User: The target is a DUF47 family protein from Halostella.

Target sequence: MAETVHADALADTVTEFLSALVDGTDLLRTAAETYGTDPAAFDRAVDRLCRLESRCDELVADIRRSVTDEMPPSFARPYLFSGGLVEVVVAADRVVSTAETVAKELSAMRPDLDDAVLAGLRQMSWHAHDATRHLAAVFEGSVFDDPDETEFEKNSVADVEDTLSAVRRLERDCDATKYDLIRRAFDGGTTAEALAVRELVVTMDEVANAAEDAADDLASLRAKAV

Starting minibinder: MEKVIERLKEIFSEEQLKKIFALMAEDDGKFKRDLEKAIEEGDEARADFLLMSDAFNDIHILYEEGKVEFSEEQIERFKKLFNEVIDKYIKKVR

This is the structural model for those sequences.
Amino acid sequence: MAETVHADALADTVTEFLSALVDGTDLLRTAAETYGTDPAAFDRAVDRLCRLESRCDELVADIRRSVTDEMPPSFARPYLFSGGLVEVVVAADRVVSTAETVAKELSAMRPDLDDAVLAGLRQMSWHAHDATRHLAAVFEGSVFDDPDETEFEKNSVADVEDTLSAVRRLERDCDATKYDLIRRAFDGGTTAEALAVRELVVTMDEVANAAEDAADDLASLRAKAV
Amino acid sequence: MEKVIERLKEIFSEEQLKKIFALMAEDDGKFKRDLEKAIEEGDEARADFLLMSDAFNDIHILYEEGKVEFSEEQIERFKKLFNEVIDKYIKKVR
């Protein structure tokens, strides 16, 4: 009974954390879409993302403490509430901290971006957001599903592999867009302008990379549970 | 990593550590590859974290199987060390 209450509290904290990851990349997408067109909306999105990142820091600390305080766990899911869960959560936290960095760099540099660069950056933010949604959905299903569920195992290794494939595809698309934008920036602008574009697109691509890294860690965690 | 191992020796008996490290040596190839990469890169925070995360799982296995007795004091000291290692790792990643 008491251990069930602790597992429910941890599950609630992880659910809030996953929602924050999705909201954070949505705020990054909003910042990219309002940059240059709605300065007030851009500033609000950056500010909200910074506060959300601070909240994620707190949630990670709470998850970490819950895991270490419940040694040994008493649930059907003992291996998910372990060091592996902490590893996945820390990897996933990079999604929001990196998203915050992109937003803050946009706000600090305020570069003049041509339409193609801005469109590419927006496309990359959509890919990163979509990758994060895939990660959050599988993570939530992986952590909270009953392993003894009579519905047959489709919540399963195959679901994680499908998600990992989707995340990898989104990261590949993001990576390709990054190199296209770098190439364009070095063809047309000053070196200083090109380096600013490179900084932004490299950092934006790292949001998608963080999602992919977390998905890899989640796949490994689920493989051990089987 | 060497400092973490010395801390573990202060917490657990030689018999307990022998069984923990035996399970660690039998762990899958991903753990070994990740640890080797962290060591090659000089990433002490990640190496310490991987070691402690695996030790946490090994202690859990030994406790549930009834193969090893751990005192409450030993478990509390291990948890404190693990949290210190996690703190360093989180700061490094950020």
């Amino acid at each position: 009974m008491a251990e069930t209450v602790h597992a429910d509290a941890l599950a609630d904290t992880v659910t809030e954390f996953l929602s924050a990851l999705v909201d954070g990349t949505d705020l990054l997408r909003t910042a990219a879409e309002t940059y240059g067109t709605d300065p007030a909306a851009f500033d609000r999105a950056v500010d909200r993302l910074c506060r959300l990142e601070s909240r994620c820091d707190e949630l990670v600390a709470d998850i970490r403490r819950s895991v270490t305080d419940e040694m040994p766990p008493s649930f059907a899911r003992p291996y998910l509430f372990s060091g592996g869960l902490v590893e996945v959560v820390v990897a996933a936290d990079r999604v929001v901290s990196t998203a915050e960095t992109v937003a803050k760099e946009l706000s600090a540099m305020r570069p003049d971006l041509d339409d193609a660069v801005l469109a590419g950056l927006r496309q990359m933010s959509w890919h990163a957001h979509d990758a994060t949604r895939h990660l959050a959905a599988v993570f939530e299903g992986s952590v909270f599903d009953d392993p003894d569920e009579t519905e047959f195992e489709k919540n399963s290794v195959a679901d994680v592999e499908d998600t990992l494939s989707a995340v990898r595809r989104l990261e590949r698309d993001c990576d390709a867009t990054k190199y296209d934008l770098i190439r364009r920036a070095f063809d047309g602008g000053t070196t200083a302008e090109a380096l600013a574009v490179r900084e932004l697109v490299v950092t934006m691509d790292e949001v998608a990379n963080a999602a992919e890294d977390a998905a890899d860690d989640l796949a490994s965690l689920r493989a051990k549970a089987v | 990593m060497e400092k973490v191992i010395e801390r573990l020796k202060e917490i657990f008996s030689e018999e307990q550590l022998k069984k923990i490290f035996a399970l660690m040596a039998e762990d899958d190839g991903k753990f070994k590859r990740d640890l080797e990469k962290a060591i090659e890169e000089g990433d002490e925070a990640r190496a310490d974290f991987l070691l402690m995360s695996d030790a946490f799982n090994d202690i859990h296995i030994l406790y549930e199987e009834g193969k090893v007795e751990f005192s409450e004091e030993q478990i509390e000291r291990f948890k404190k060390l693990f949290n210190e290692v996690i703190d360093k790792y989180i700061k490094k990643v950020r």

All structures and changes in binding here are predictions, not measurements.

What happens with Y63->F, F82->I and Y89->D in the binder? Y63 has no steady contact, while F82 and Y89 rest against target T68 and V90, respectively.

Model: This candidate is predicted to bind worse, with no reliable placement on the target. Losing two aromatic contacts, and putting a charge beside a valine, may be responsible.

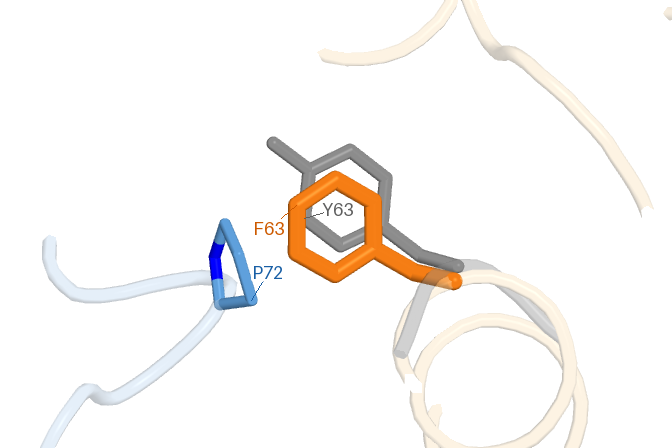
Y63->F near target P72, overlaid on the earlier pose, with the old side chain gray, the new one orange and target residues blue. Each close-up shows one of several predicted models, with close polar atoms joined by dashes; some don't hold up in repeat predictions, and the text doesn't count them.

User: What about D28->G, K79->R and R94->Q? D28 grazes target K224, K79 hydrogen-bonds to the target backbone at T68 and M71, and R94 forms salt bridges with target D57 and D93.

Model: They are predicted to weaken binding, and the pose is uncertain. Neutral glutamine cannot keep those salt bridges, which probably contributes.

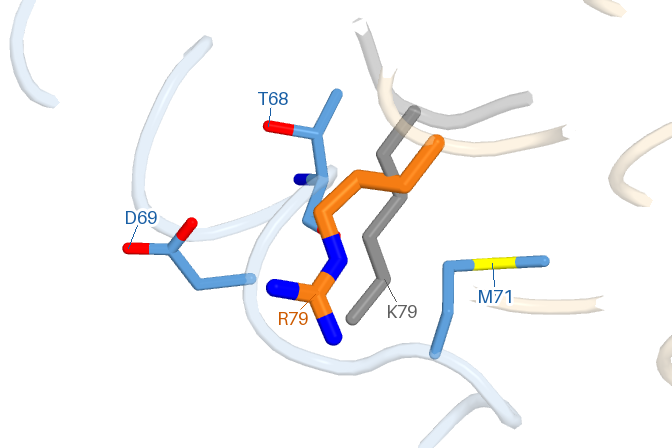
K79->R beside target T68, D69 and M71.

User: And F56->A, E64->Q and F82->W? F56 lies against target V67, M71 and S82, E64 brushes P73, and F82 meets T68.

Model: The candidate ranks worse and has no dependable pose. Alanine may leave a hollow, while tryptophan may crowd its neighbors.

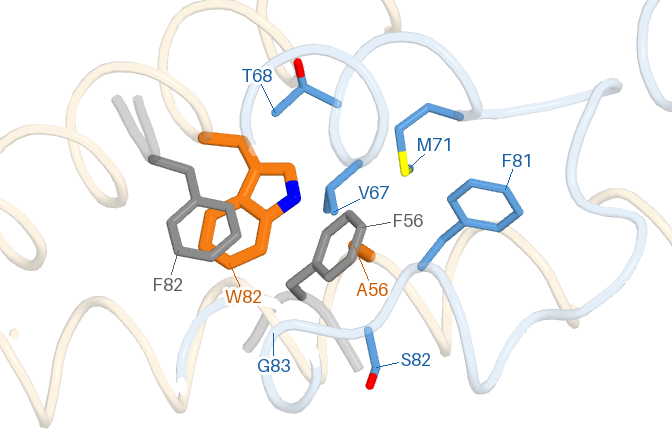
F56->A and F82->W near target V67, T68, M71 and S82.

User: How about K79->F, F82->Y and D87->A? K79 and F82 both touch target T68, and D87 pairs with target R64.

Model: The set is predicted to be damaging. No clear pose emerges, plausibly because lysine's hydrogen bonds and aspartate's salt bridge disappear together.

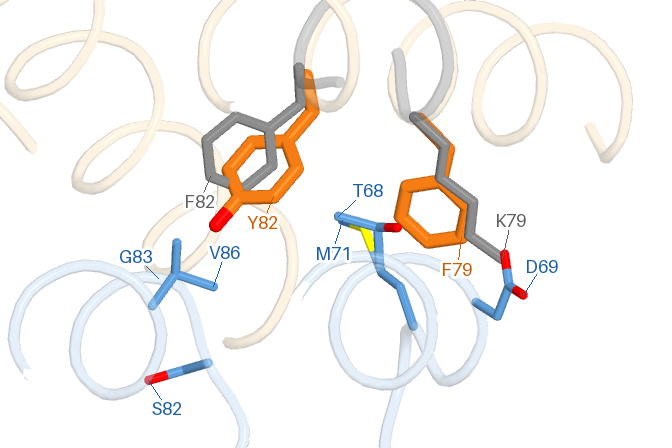
K79->F and F82->Y, overlaid on the earlier pose, near target T68, M71 and V86.

User: What do D28->V, K79->E and R94->S do? The old residues reach target K224 (faintly), the T68 region, and D57 and D93, respectively.

Model: Binding is predicted to weaken, with the placement unresolved. Removing two positive charges near target acids, and adding glutamate beside target D69, could explain it.

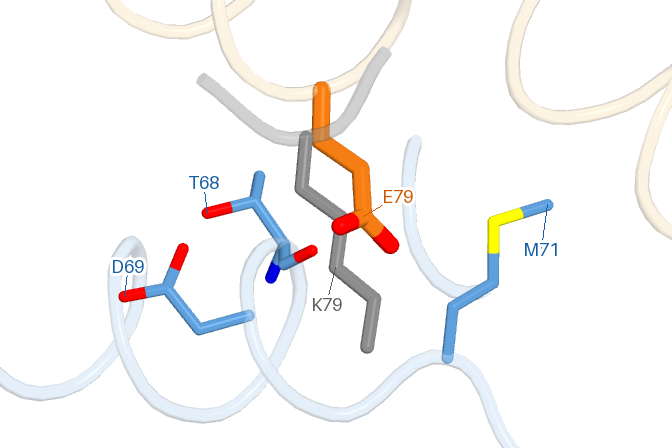
K79->E beside target T68, D69 and M71.

User: Suppose K79->E comes with N83->R and D87->E? K79 bonds to the target backbone, N83 skims target R64 and T68, and D87 pairs with that arginine.

Model: This also ranks worse, so the starting sequence remains the working design. The pose is uncertain, but E79 could repel target D69, and R83 target R64.

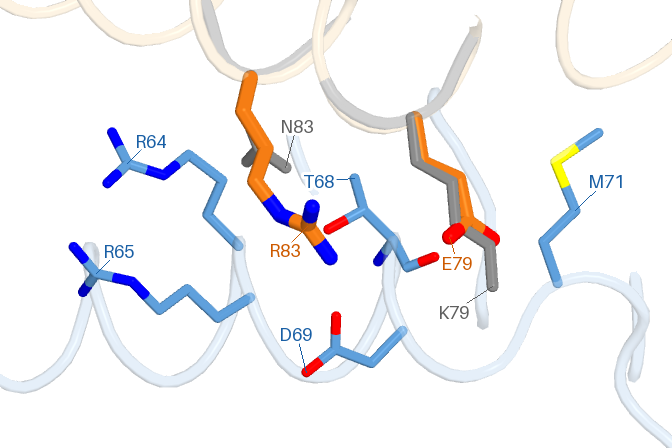
K79->E and N83->R, overlaid on the earlier pose, near target R64, T68 and D69.

User: What about F56->M, E64->H and I90->L? F56 covers target V67, M71 and S82, E64 brushes P73, and I90 touches V90.

Model: This candidate is predicted to bind better and becomes the working design. M56 keeps the old partners and adds target G83, H64 meets target P78, and L90 stays on V90. Binder F49 shifts from target V86 to V90. Flexible methionine may fit more easily than a rigid ring, though no substitution is tested alone.

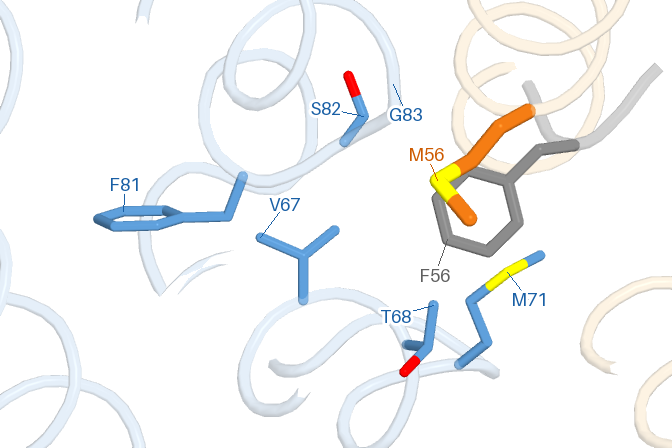
F56->M among target V67, M71, S82 and G83.

User: From there, how do Y63->W, I75->H and K79->L fare? Y63 now leans on target P72 and P73, I75 touches M71, and K79 bonds to the T68 backbone.

Model: They rank far worse, without a trustworthy pose. Leucine cannot make lysine's hydrogen bond, and histidine may be too polar for target M71.

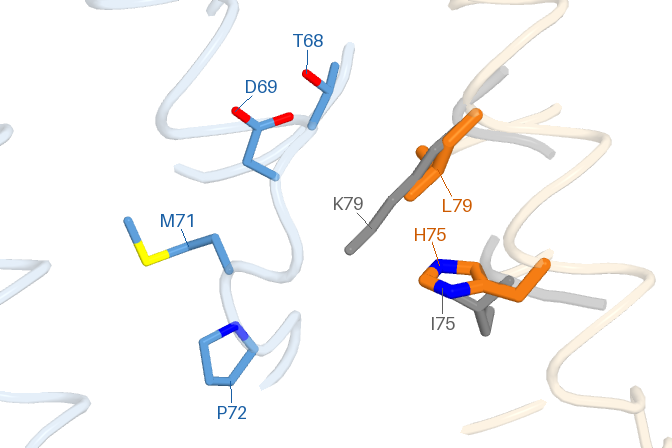
K79->L and I75->H near target T68, M71 and P72.

User: And M56->I, N57->S and F82->Q? M56 spans target V67, M71, S82 and G83, N57 hydrogen-bonds to S82, and F82 contacts target T68 and V86.

Model: Predicted binding is much worse, and the placement is unclear. Glutamine gives up a hydrophobic ring, and branched isoleucine and short serine may fit poorly.

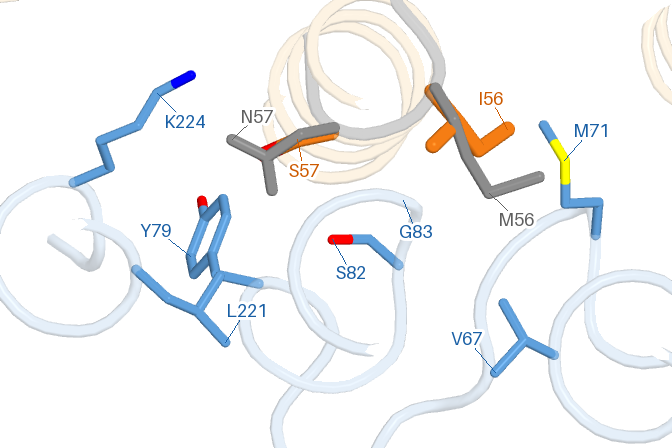
M56->I and N57->S, overlaid on the earlier pose, near target M71, S82 and G83.

User: What of M56->A, D58->E and R94->S? M56 fills that same patch, D58 has no steady partner, and R94 pairs with target D57.

Model: These are predicted to be very damaging, leaving no reliable pose. Lost packing at binder position 56 and the missing salt bridge are likely causes.

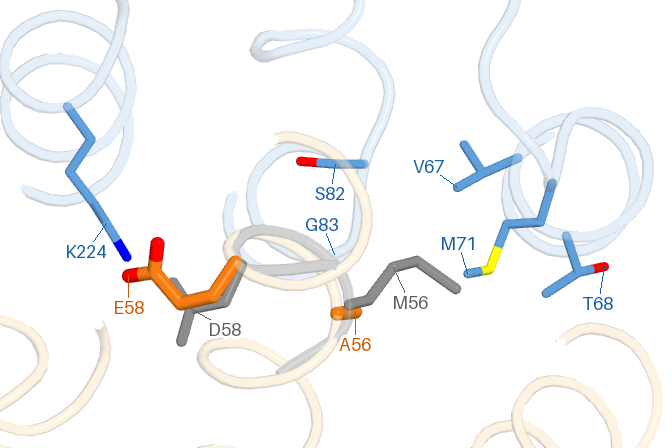
M56->A and D58->E, overlaid on the earlier pose, near target M71, S82 and K224.

User: How about D34->Y, N57->D and Y63->H? D34 sits near the like charges of target E87 and D217, N57 bonds to S82, and Y63 touches target P72 and P73.

Model: The candidate ranks worse and cannot be placed with confidence. Any relief from repulsion may be outweighed by losing asparagine's hydrogen-bond donor and tyrosine's broader ring.

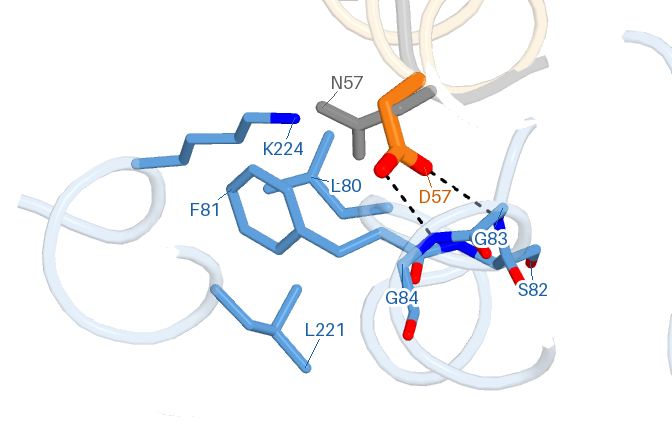
N57->D near target S82, G83 and G84.

User: What happens with E65->L, I75->W and N83->H? E65 has no steady contact, I75 touches target M71, and N83 skims target R64 and T68.

Model: They are predicted to strengthen binding and join the working design. W75 spreads over target M71, P72 and P73, while H83 hydrogen-bonds to R64 and T68. L65 finds no partner. The larger rings probably fill open space, outweighing lost contacts such as binder K79's bond to target T68.

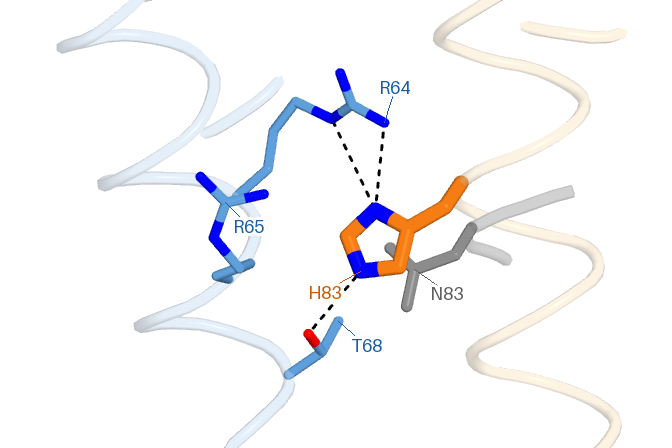
N83->H beside target R64, R65 and T68.

User: And L50->F, S53->A and I61->L? These residues respectively graze target E87, touch G83 and rest on F81.

Model: This candidate is predicted to bind worse. F50 presses against target E87 and A53 keeps G83, but L61 loses steady contact. That loss, along with binder M56 leaving target M71 and W75 leaving P72, suggests a looser fit.

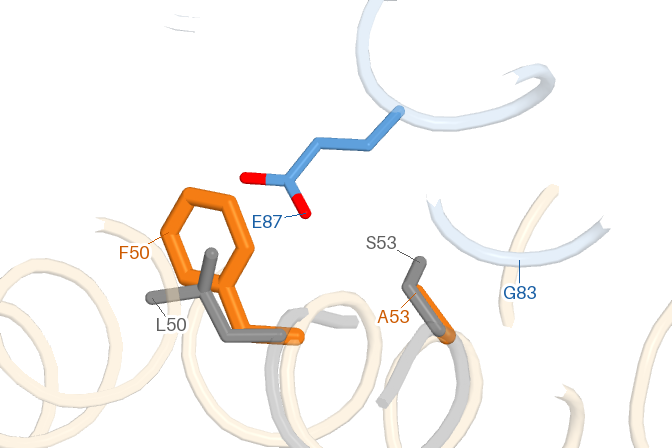
S53->A and L50->F near target G83 and E87.

User: What about N57->P, D87->T and L90->I? N57 now hydrogen-bonds to the target backbone at S82, G83 and G84, D87 pairs with R64, and L90 touches V90.

Model: Binding is predicted to weaken sharply, with no convincing pose. Proline cannot donate those bonds and may distort the helix, while threonine forfeits the salt bridge.

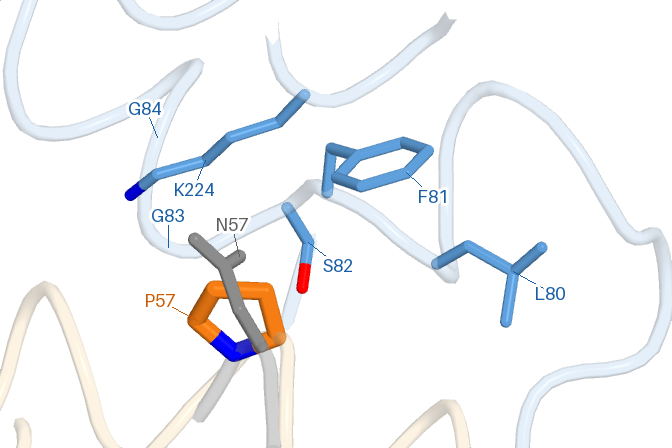
N57->P, overlaid on the earlier pose, near target S82, G83 and G84.

User: How do D34->H, N57->L and W75->Y fare? D34 neighbors target E87 and D217, N57 holds that backbone stretch, and W75 covers target M71 through P73.

Model: They rank far worse, and the pose is unresolved. Leucine is close to asparagine in size but lacks its amide, so lost hydrogen bonds are a plausible cause.

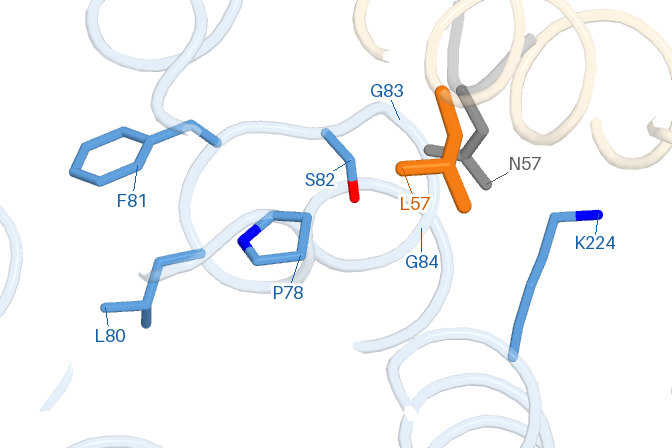
N57->L near target F81, S82, G83 and G84.

User: What do D54->N, M56->L and D58->A do? D54 grazes target K224, M56 touches target M71, S82 and G83, and D58 has no steady partner.

Model: They are predicted to be advantageous and enter the working design. N54 and binder S53 now hydrogen-bond to target E87, and W75 to the T68 backbone. L56 keeps target S82 and G83 but loses M71. Removing two negative charges may ease the approach to acidic E87.

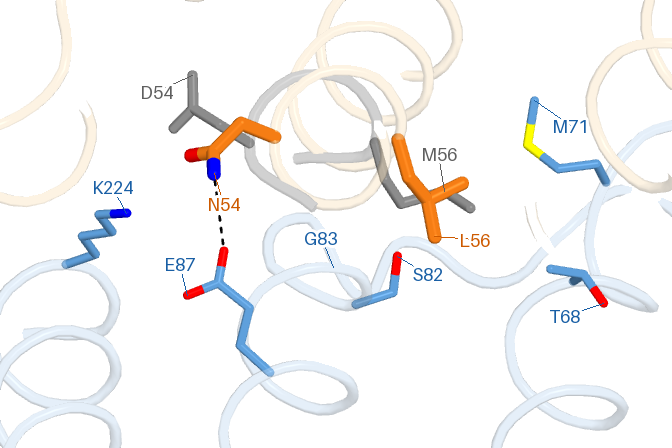
M56->L and D54->N near target S82, G83 and E87.

User: And N57->S, D87->N and V93->R? N57 bonds to the target backbone from S82 to G84, D87 pairs with target R64, and V93 touches target R94.

Model: The candidate ranks worse. S57 keeps only the bond to target G83, and N87 trades a salt bridge for a hydrogen bond. R93 pairs with target D93 but sits near the target's positive R94, so it probably cannot repay those losses.

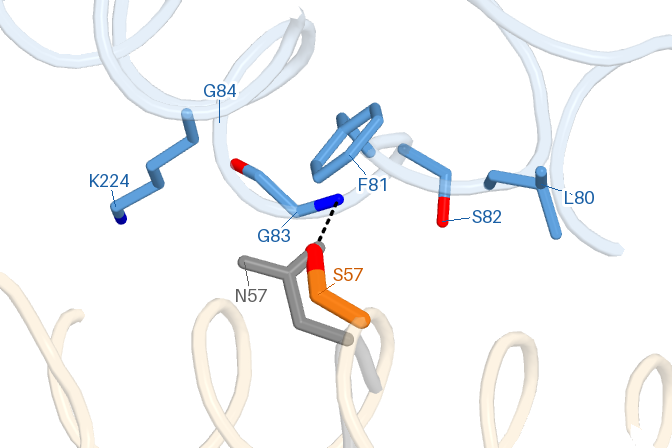
N57->S near target S82, G83 and G84.

User: Which design is best overall, and what does this target want from a binder?

Model: The best carries D54->N, F56->L, D58->A, E64->H, E65->L, I75->W, N83->H and I90->L. It is predicted to bind far better than the start, with a confidently modelled interface.

Final sequence: MEKVIERLKEIFSEEQLKKIFALMAEDDGKFKRDLEKAIEEGDEARADFLLMSNALNAIHILYHLGKVEFSEEQWERFKKLFHEVIDKYLKKVR

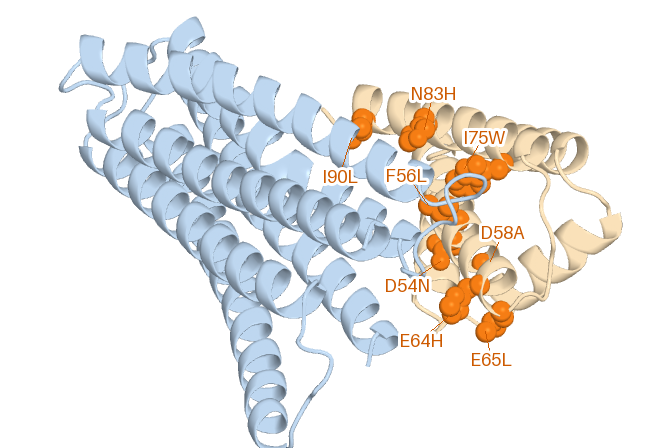
The final complex, with the target pale blue, the binder pale orange and side chains that differ from the start as orange spheres.

Because substitutions come in groups, individual roles are inferred. The predictions favor two binder helices carrying most of the interface. On one, N57 offers an amide to the target backbone from S82 to G84, and neutral, polar S53 and N54 bond to target E87. Leucine or methionine suits position 56.

On the other, they favor W75 against target T68 and M71, F82 against T68 and V86, H83 beside R64 and T68, and Y89 and L90 over V90. Around these, binder D27, K30, K79 and D87 pair with target K224, D217, D69 and R64, respectively, and binder R94 with target D57 and D93.

Every candidate replacing binder N57, Y63, K79, F82, D87 or R94 ranks worse. The predictions argue against disturbing these, shrinking position 56 to alanine, or placing like charges beside target R64 and D69.